Designing a minibinder against a DUF2190 domain-containing protein

The target is a DUF2190 domain-containing protein, with the sequence: MAVLQNSFSEDIPYGYAGMEADGELSNIITRTLEGDTACAFGRPVYRGTADKGVTLTVSAALMGFAIARKGLPVTSGRAADTFAPGDNVPIKERGKIWVTSAATTTDGAQVYVTSAGAVTSSSGGNTAATGWFFEDTLASAPGLVRIVRR

The starting binder, 72 residues long, is: GHERRYVLMKIDKNLNFVPGSQLLDEDGKPIAPINSMSEFASLLQDYRMKRQEAVKDENGEVRSIILVYERQ

Structure prediction before any mutation:
Amino acid sequence: MAVLQNSFSEDIPYGYAGMEADGELSNIITRTLEGDTACAFGRPVYRGTADKGVTLTVSAALMGFAIARKGLPVTSGRAADTFAPGDNVPIKERGKIWVTSAATTTDGAQVYVTSAGAVTSSSGGNTAATGWFFEDTLASAPGLVRIVRR
Amino acid sequence: GHERRYVLMKIDKNLNFVPGSQLLDEDGKPIAPINSMSEFASLLQDYRMKRQEAVKDENGEVRSIILVYERQ
Repeated sequence: MAVLQNSFSEDIPYGYAGMEADGELSNIITRTLEGDTACAFGRPVYRGTADKGVTLTVSAALMGFAIARKGLPVTSGRAADTFAPGDNVPIKERGKIWVTSAATTTDGAQVYVTSAGAVTSSSGGNTAATGWFFEDTLASAPGLVRIVRR
Repeated sequence: GHERRYVLMKIDKNLNFVPGSQLLDEDGKPIAPINSMSEFASLLQDYRMKRQEAVKDENGEVRSIILVYERQ
């Protein structure tokens, strides 16, 4: 097993994917998860077909990022730390949230999303998360970073 | 001088948190499992993240991240 070189996340609040990262007002909306696929915490989510629905299919209609919820029951239909189809998903529409980035990041860089829904700094073949920017420099990937939409 | 906690966070190929995460001692040995986001949040609420390092396996794939936290 090889250990990559140090990445520096200098003295920041604790973080995990889907953890809210701001103390100021943000906009949180709630939508119902459509389809048959579970939604991980911190995952970008997109406008669904129903008025109050969201989907995991990456598109231009980004709604925001799924906010982690503690205490969701583990059942045959829901794995730990996910939202299951039919769940009401709290979504960070504006504000700051922790995500895992697939690539190194620079503070202020545009957030992109791969077709699989992974957050990245790489534009090639990926979809911009319009209005969302990295707030941390991540020197070694993957790693936890904050993203922000003002 | 503040107490540090070391975490091996397990992720899948899509970077999602998965089972198998561990609280580590300062030598990198597992001392307790972390089985859910609730446990993760509870263990670290008084801590700030100081460092993170991706861990590559023998195939160059990253399936874990070492997180270093320091008590406030």

All structures and binding effects described here are computed, and none has been measured.

Problem. How does the starting binder respond to M9S/N14L/A54L?

Solution. The combination is predicted to be severely damaging, leaving no reliable bound structure. Strand residue M9 rests against target L144, while N14 and A54 only graze the target. Serine may be too small to replace methionine, or either leucine may crowd the interface.

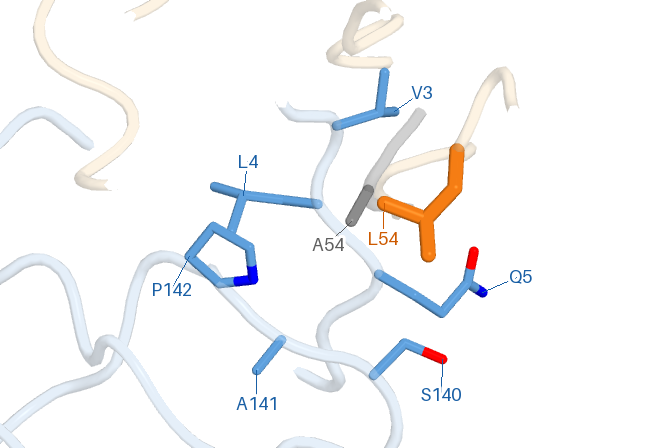
A54L near target L4, S140, A141 and P142, with the old side chain gray, the new one orange and target residues blue. Here and below, any dashes link polar atoms that lie close in one sampled model; only those that persist from model to model count as bonds in the text.

Problem. What does R48W/M49K/V55D do to the starting binder?

Solution. This mutant is predicted to bind far worse, with no dependable pose. Originally, R48 lies against target I12, and M49 shares a backbone hydrogen bond with I12 while contacting target W98 and L144. Lysine would bring charge into these nonpolar surroundings, one possible cause. V55 has no lasting target contact.

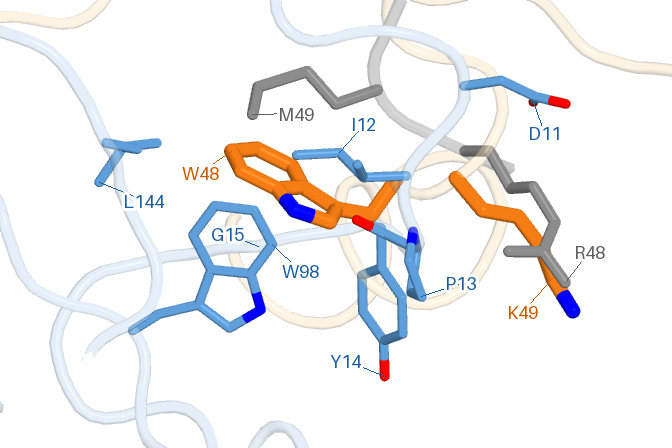
M49K/R48W overlaid on the earlier pose, near target I12, W98 and L144.

Problem. How does L15N/K56A compare with the start?

Solution. It is predicted to bind much worse, and its placement becomes uncertain. Loop residue L15 nestles against target T100, A102 and P142, whereas K56 merely brushes target A2. Losing leucine's nonpolar contacts is the likelier explanation.

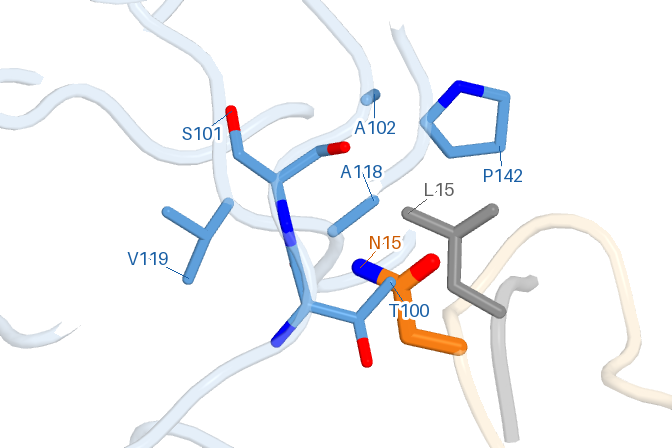
L15N overlaid on the earlier pose, near target T100, A102 and P142.

Problem. What if two alanines grow, in A41I/A54M?

Solution. The pair is predicted to be highly damaging, and no convincing complex forms. A41 sits against target Y16, and A54 skims target L4 and S140 through P142. Both mutants that enlarge A54 have fared badly, suggesting limited room, though other mutations accompany each.

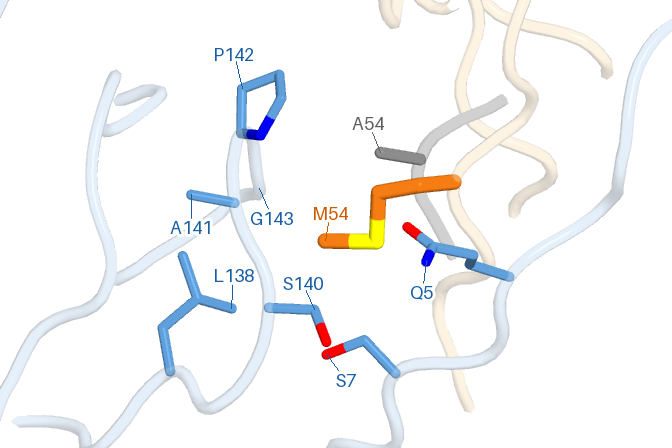
A54M near target L138, S140 and P142.

Problem. What becomes of the starting binder with L15E/S36N/F40L?

Solution. Much worse binding is predicted, without a settled pose. Glutamate brings charge to leucine's largely nonpolar site, plausibly at a cost. The mutant also removes the F40 ring that contacts target Y16 and enlarges S36 beside target D81.

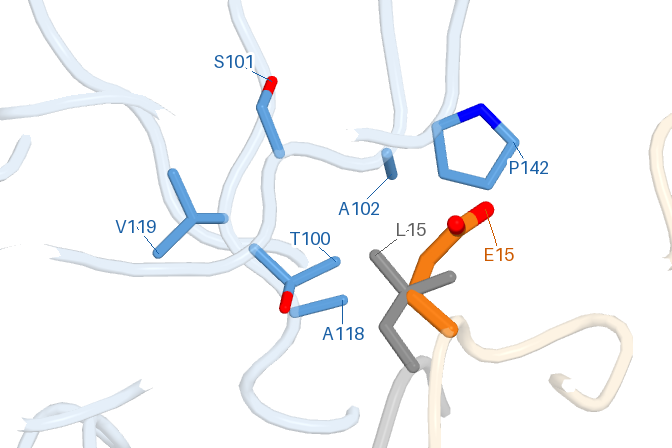
L15E near target T100, A102 and P142.

Problem. How does N35I/A41V fare against the start?

Solution. It is predicted to be strongly advantageous and becomes the current lead. V41 keeps alanine's contact with target Y16, while loop position 35 shifts from grazing target D81 to grazing V74 and A80. Binder L15 gains target S101, and F17 gains target A80 and D81. Packing of M37, F40 and E53 against target D81, Y16 and N6, respectively, is lost. The binder seems to settle differently, and neither mutation can take sole credit.

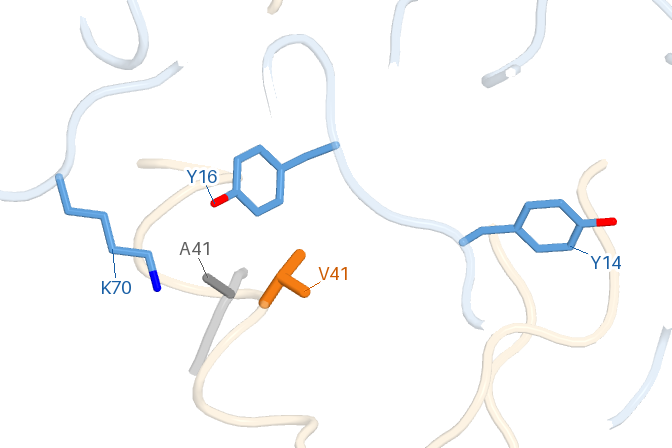
A41V near target Y14, Y16 and K70.

Problem. What does L15R/F17H do to the current lead?

Solution. The mutant is predicted to bind far worse, in a different pose. R15 leaves leucine's site for target W98 and a hydrogen bond to the target L144 backbone. H17 only brushes target Y14, where phenylalanine covered A80 and D81. The new hydrogen bond apparently cannot repay these losses.

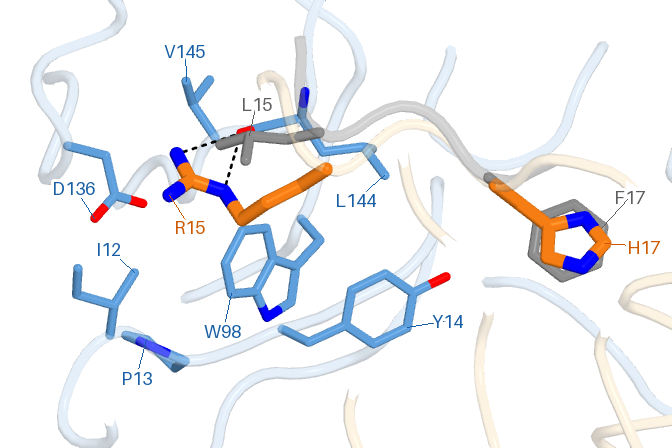
L15R/F17H near target Y14, W98 and L144, with the old binder overlaid on the new pose.

Problem. What is the effect of F17T/F40M/M49A?

Solution. Together these are predicted to be very damaging, with no trustworthy pose. In the current lead, F17 contacts target A80 and D81, M49 contacts target Y14, and F40 has no steady partner. Shrinking two contacting side chains at once may remove too much support.

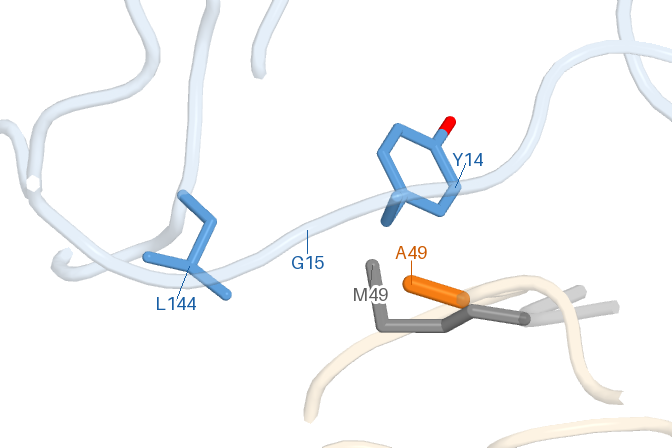
M49A overlaid on the earlier pose, near target Y14, G15 and L144.

Problem. How does L15M/M49S/K50E compare with the current lead?

Solution. Binding is predicted to be far worse, and the binder finds no clear position. Methionine remains nonpolar but lacks leucine's branched shape, and serine removes most of the side chain lying on target Y14. K50 has no steady contact here, so the role of its charge reversal is unclear.

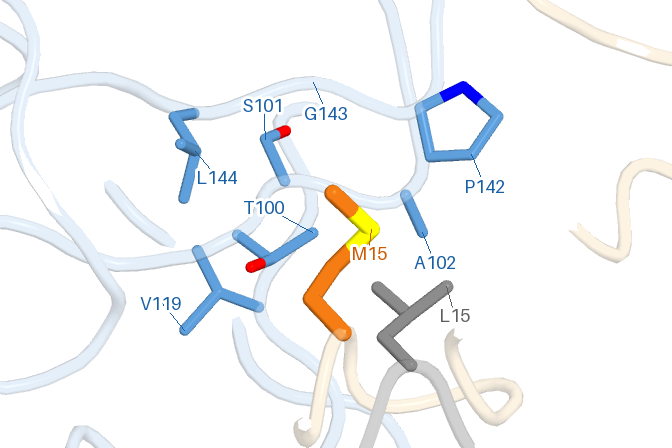
L15M overlaid on the earlier pose, near target T100, A102 and P142.

Problem. What follows from F17L/K50Y?

Solution. This pair is predicted to be severely damaging, leaving the complex ill defined. Leucine replaces the ring that meets target A80 and D81, and tyrosine replaces a strand lysine with no lasting partner. These contacts do not explain so large a loss.

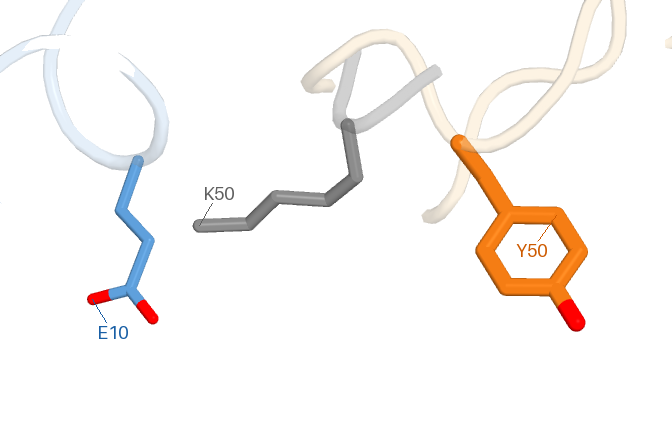
K50Y overlaid on the earlier pose, near target E10.

Problem. What happens with F40M/V41G/M49A?

Solution. The mutant is predicted to bind better and takes over as the current lead. M40 lightly touches target Y14 and G15, G41 gives up target Y16, and A49 trades target Y14 for slight contact with D11 and P13. The contacts offer no clear reason for the gain. F40M and M49A also appeared in a poor mutant, alongside F17T, so the combination matters.

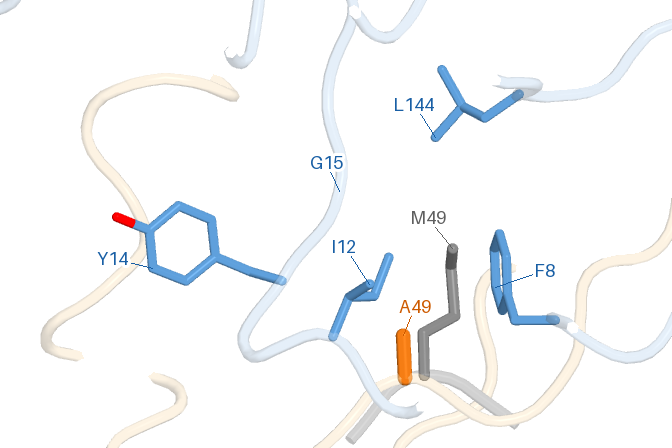
M49A near target F8, I12 and Y14.

Problem. How does this current lead respond to L15R/F17I?

Solution. It is predicted to bind much worse, with an altered pose. Arginine again leaves the site around target T100 and P142 for W98 and L144, hydrogen bonding to the latter's backbone. I17 loses target A80 and just reaches Y16. The repeat suggests that arginine suits leucine's site poorly.

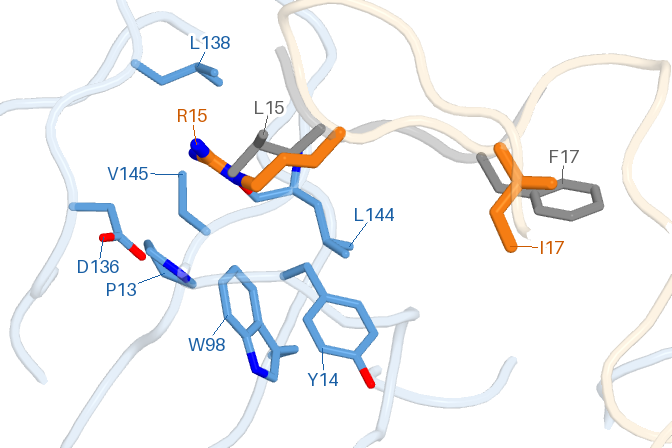
L15R/F17I near target W98 and L144, with the old binder overlaid on the new pose.

Problem. What does L15K/K50F/L67I do?

Solution. Heavy damage to binding is predicted, and the pose shifts. K15 meets target L144 and hydrogen bonds to the target P13 backbone. F50 loses lysine's light contacts with target N6 and S7, and strand position 67 moves from target L144 to Y14. Like arginine, lysine may be too long and charged for position 15.

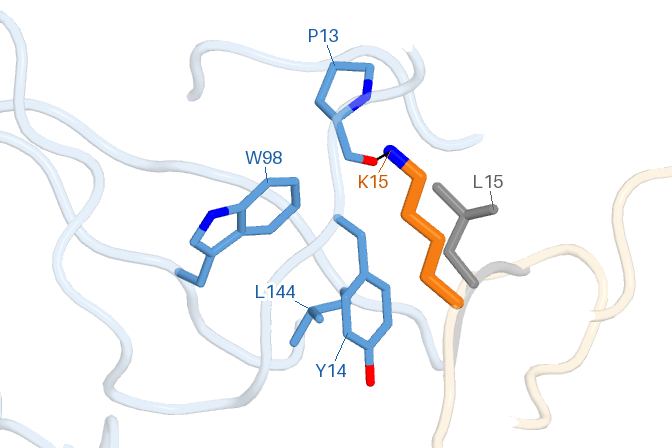
L15K near target P13, W98 and L144, with the old binder overlaid on the new pose.

Problem. Where does L15I/A49D/L67R leave the binder?

Solution. It is predicted to bind far worse, with no credible placement. Arginine replaces the leucine against target L144, and aspartate arrives near target D11, where like charges could repel. Either might suffice, so this says little about isoleucine at position 15.

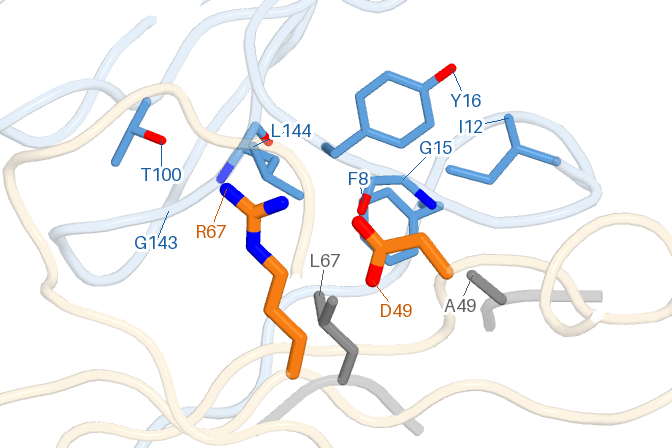
L67R/A49D overlaid on the earlier pose, near target F8, I12 and L144.

Problem. How does the loop respond to N16F/F17Y?

Solution. These mutations are predicted to be highly damaging, and no reliable pose emerges. N16 lightly touches target A40, and F17 lies on target A80. Both side chains grow, possibly crowding the loop that also carries L15.

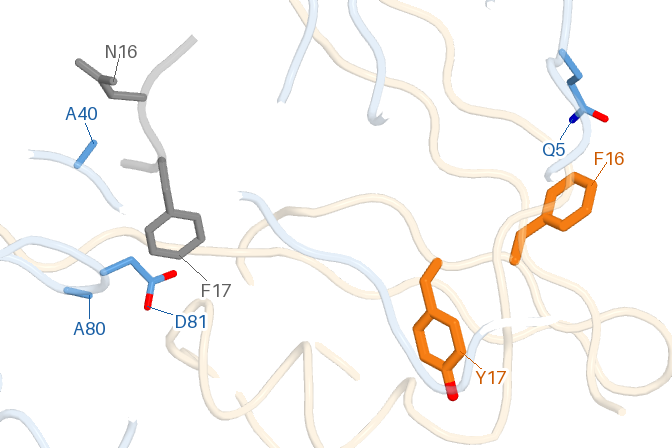
N16F/F17Y overlaid on the earlier pose, near target A40, A80 and D81.

Problem. What comes of E39Y/Q72W?

Solution. Far worse binding is predicted, with the bound arrangement uncertain. Loop residue E39 lies against target K70 and hydrogen bonds to the target G71 backbone, while terminal Q72 only skims target D11. Losing the acidic group beside that lysine seems the likelier cause.

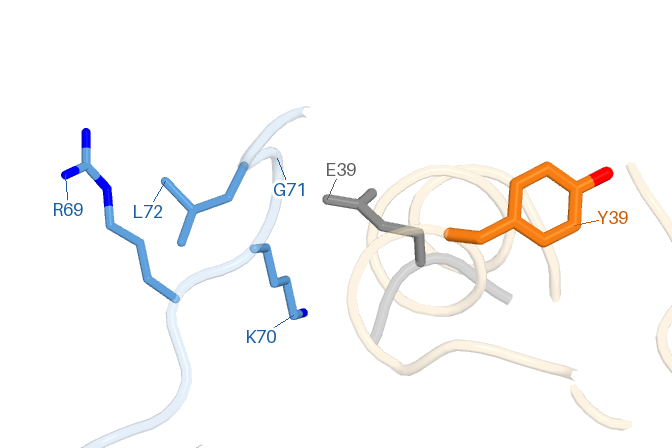
E39Y near target R69, K70 and G71.

Problem. How does F17T/I66L compare with the current lead?

Solution. It is predicted to be advantageous and becomes the new current lead. T17 contacts target D81 where phenylalanine contacted A80, and a small polar side chain may suit that aspartate. Strand position 66 has no steady target contact before or after, but its neighbor I65 gains target G143, and M37 gains target Y16. F17T earlier belonged to a poor mutant, so its effect may depend on V41G or I66L.

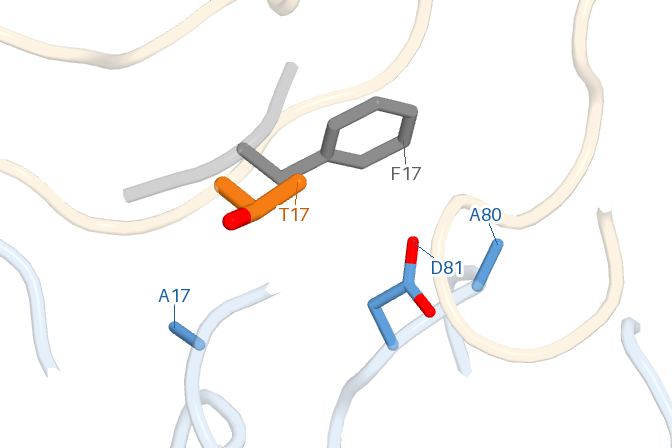
F17T near target A17, A80 and D81.

Problem. What is the effect of L15V/G41Y/R48M?

Solution. The mutant is predicted to bind much worse and lacks a dependable pose. Valine may underfill leucine's site, tyrosine adds bulk beside target Y14, and methionine removes the charge of R48, which lies along target D11, I12 and P13. Any of these could contribute.

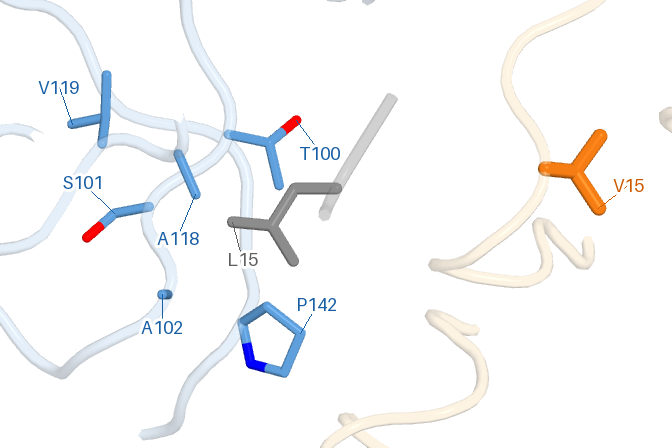
L15V overlaid on the earlier pose, near target T100, A102 and P142.

Problem. How does K50G/L67F fare?

Solution. It is predicted to bind worse. In the current lead, K50 forms a salt bridge with target D11 and a backbone hydrogen bond with target F8; glycine keeps neither, perhaps loosening the strand. F67 retains target L144 but loses F8. Binder Q52 gains target L138, while M9, N16 and T17 lose target L144, A40 and D81, respectively.

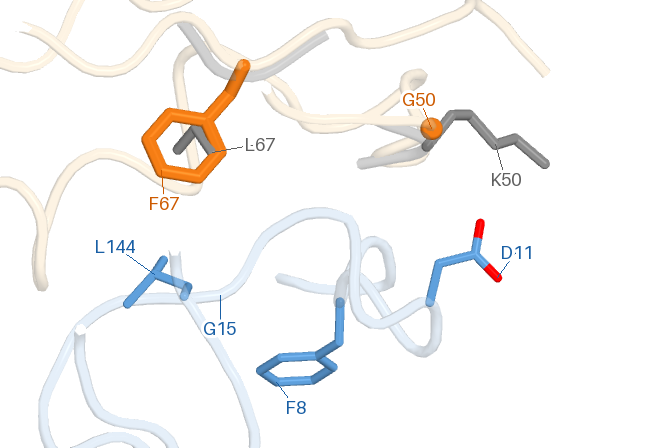
L67F/K50G near target F8, D11 and L144.

The best design carries F17T/N35I/F40M/A41G/M49A/I66L relative to the start and is predicted to bind far better, with a confidently modelled interface. Its sequence is: GHERRYVLMKIDKNLNTVPGSQLLDEDGKPIAPIISMSEMGSLLQDYRAKRQEAVKDENGEVRSILLVYERQ

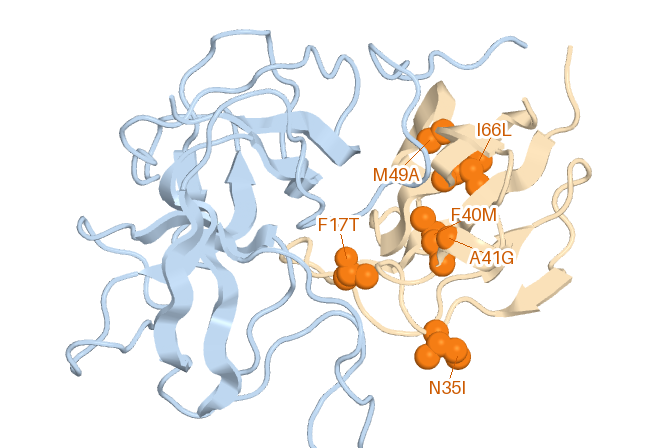
The whole final complex, with the target pale blue, the binder pale orange and side chains that differ from the start as orange spheres.

What does this target want from a binder? The predictions favor leucine at binder position 15, against target T100, S101, A102, A118 and P142. Every mutant replacing it fared far worse, although each carried other mutations. They also favor a strand whose A49, K50 and Q52 form backbone hydrogen bonds with target I12, F8 and N6, with positive R48 and K50 beside target D11. Nonpolar binder M9, V62, I65 and L67 cover target P142 through L144, while binder Y69 and M40 meet target Y14.

In the loops, the favored design surrounds target D81 with binder T17 and hydrogen bonds from S36, M37 and S38, and keeps acidic E39 beside target K70. Positions 41, 49 and 54 stay small. With the caution that no mutation was tested alone, the predictions argue against charge at 15, 49 or 67, large side chains at 16, 41 or 54, and giving up E39 or K50.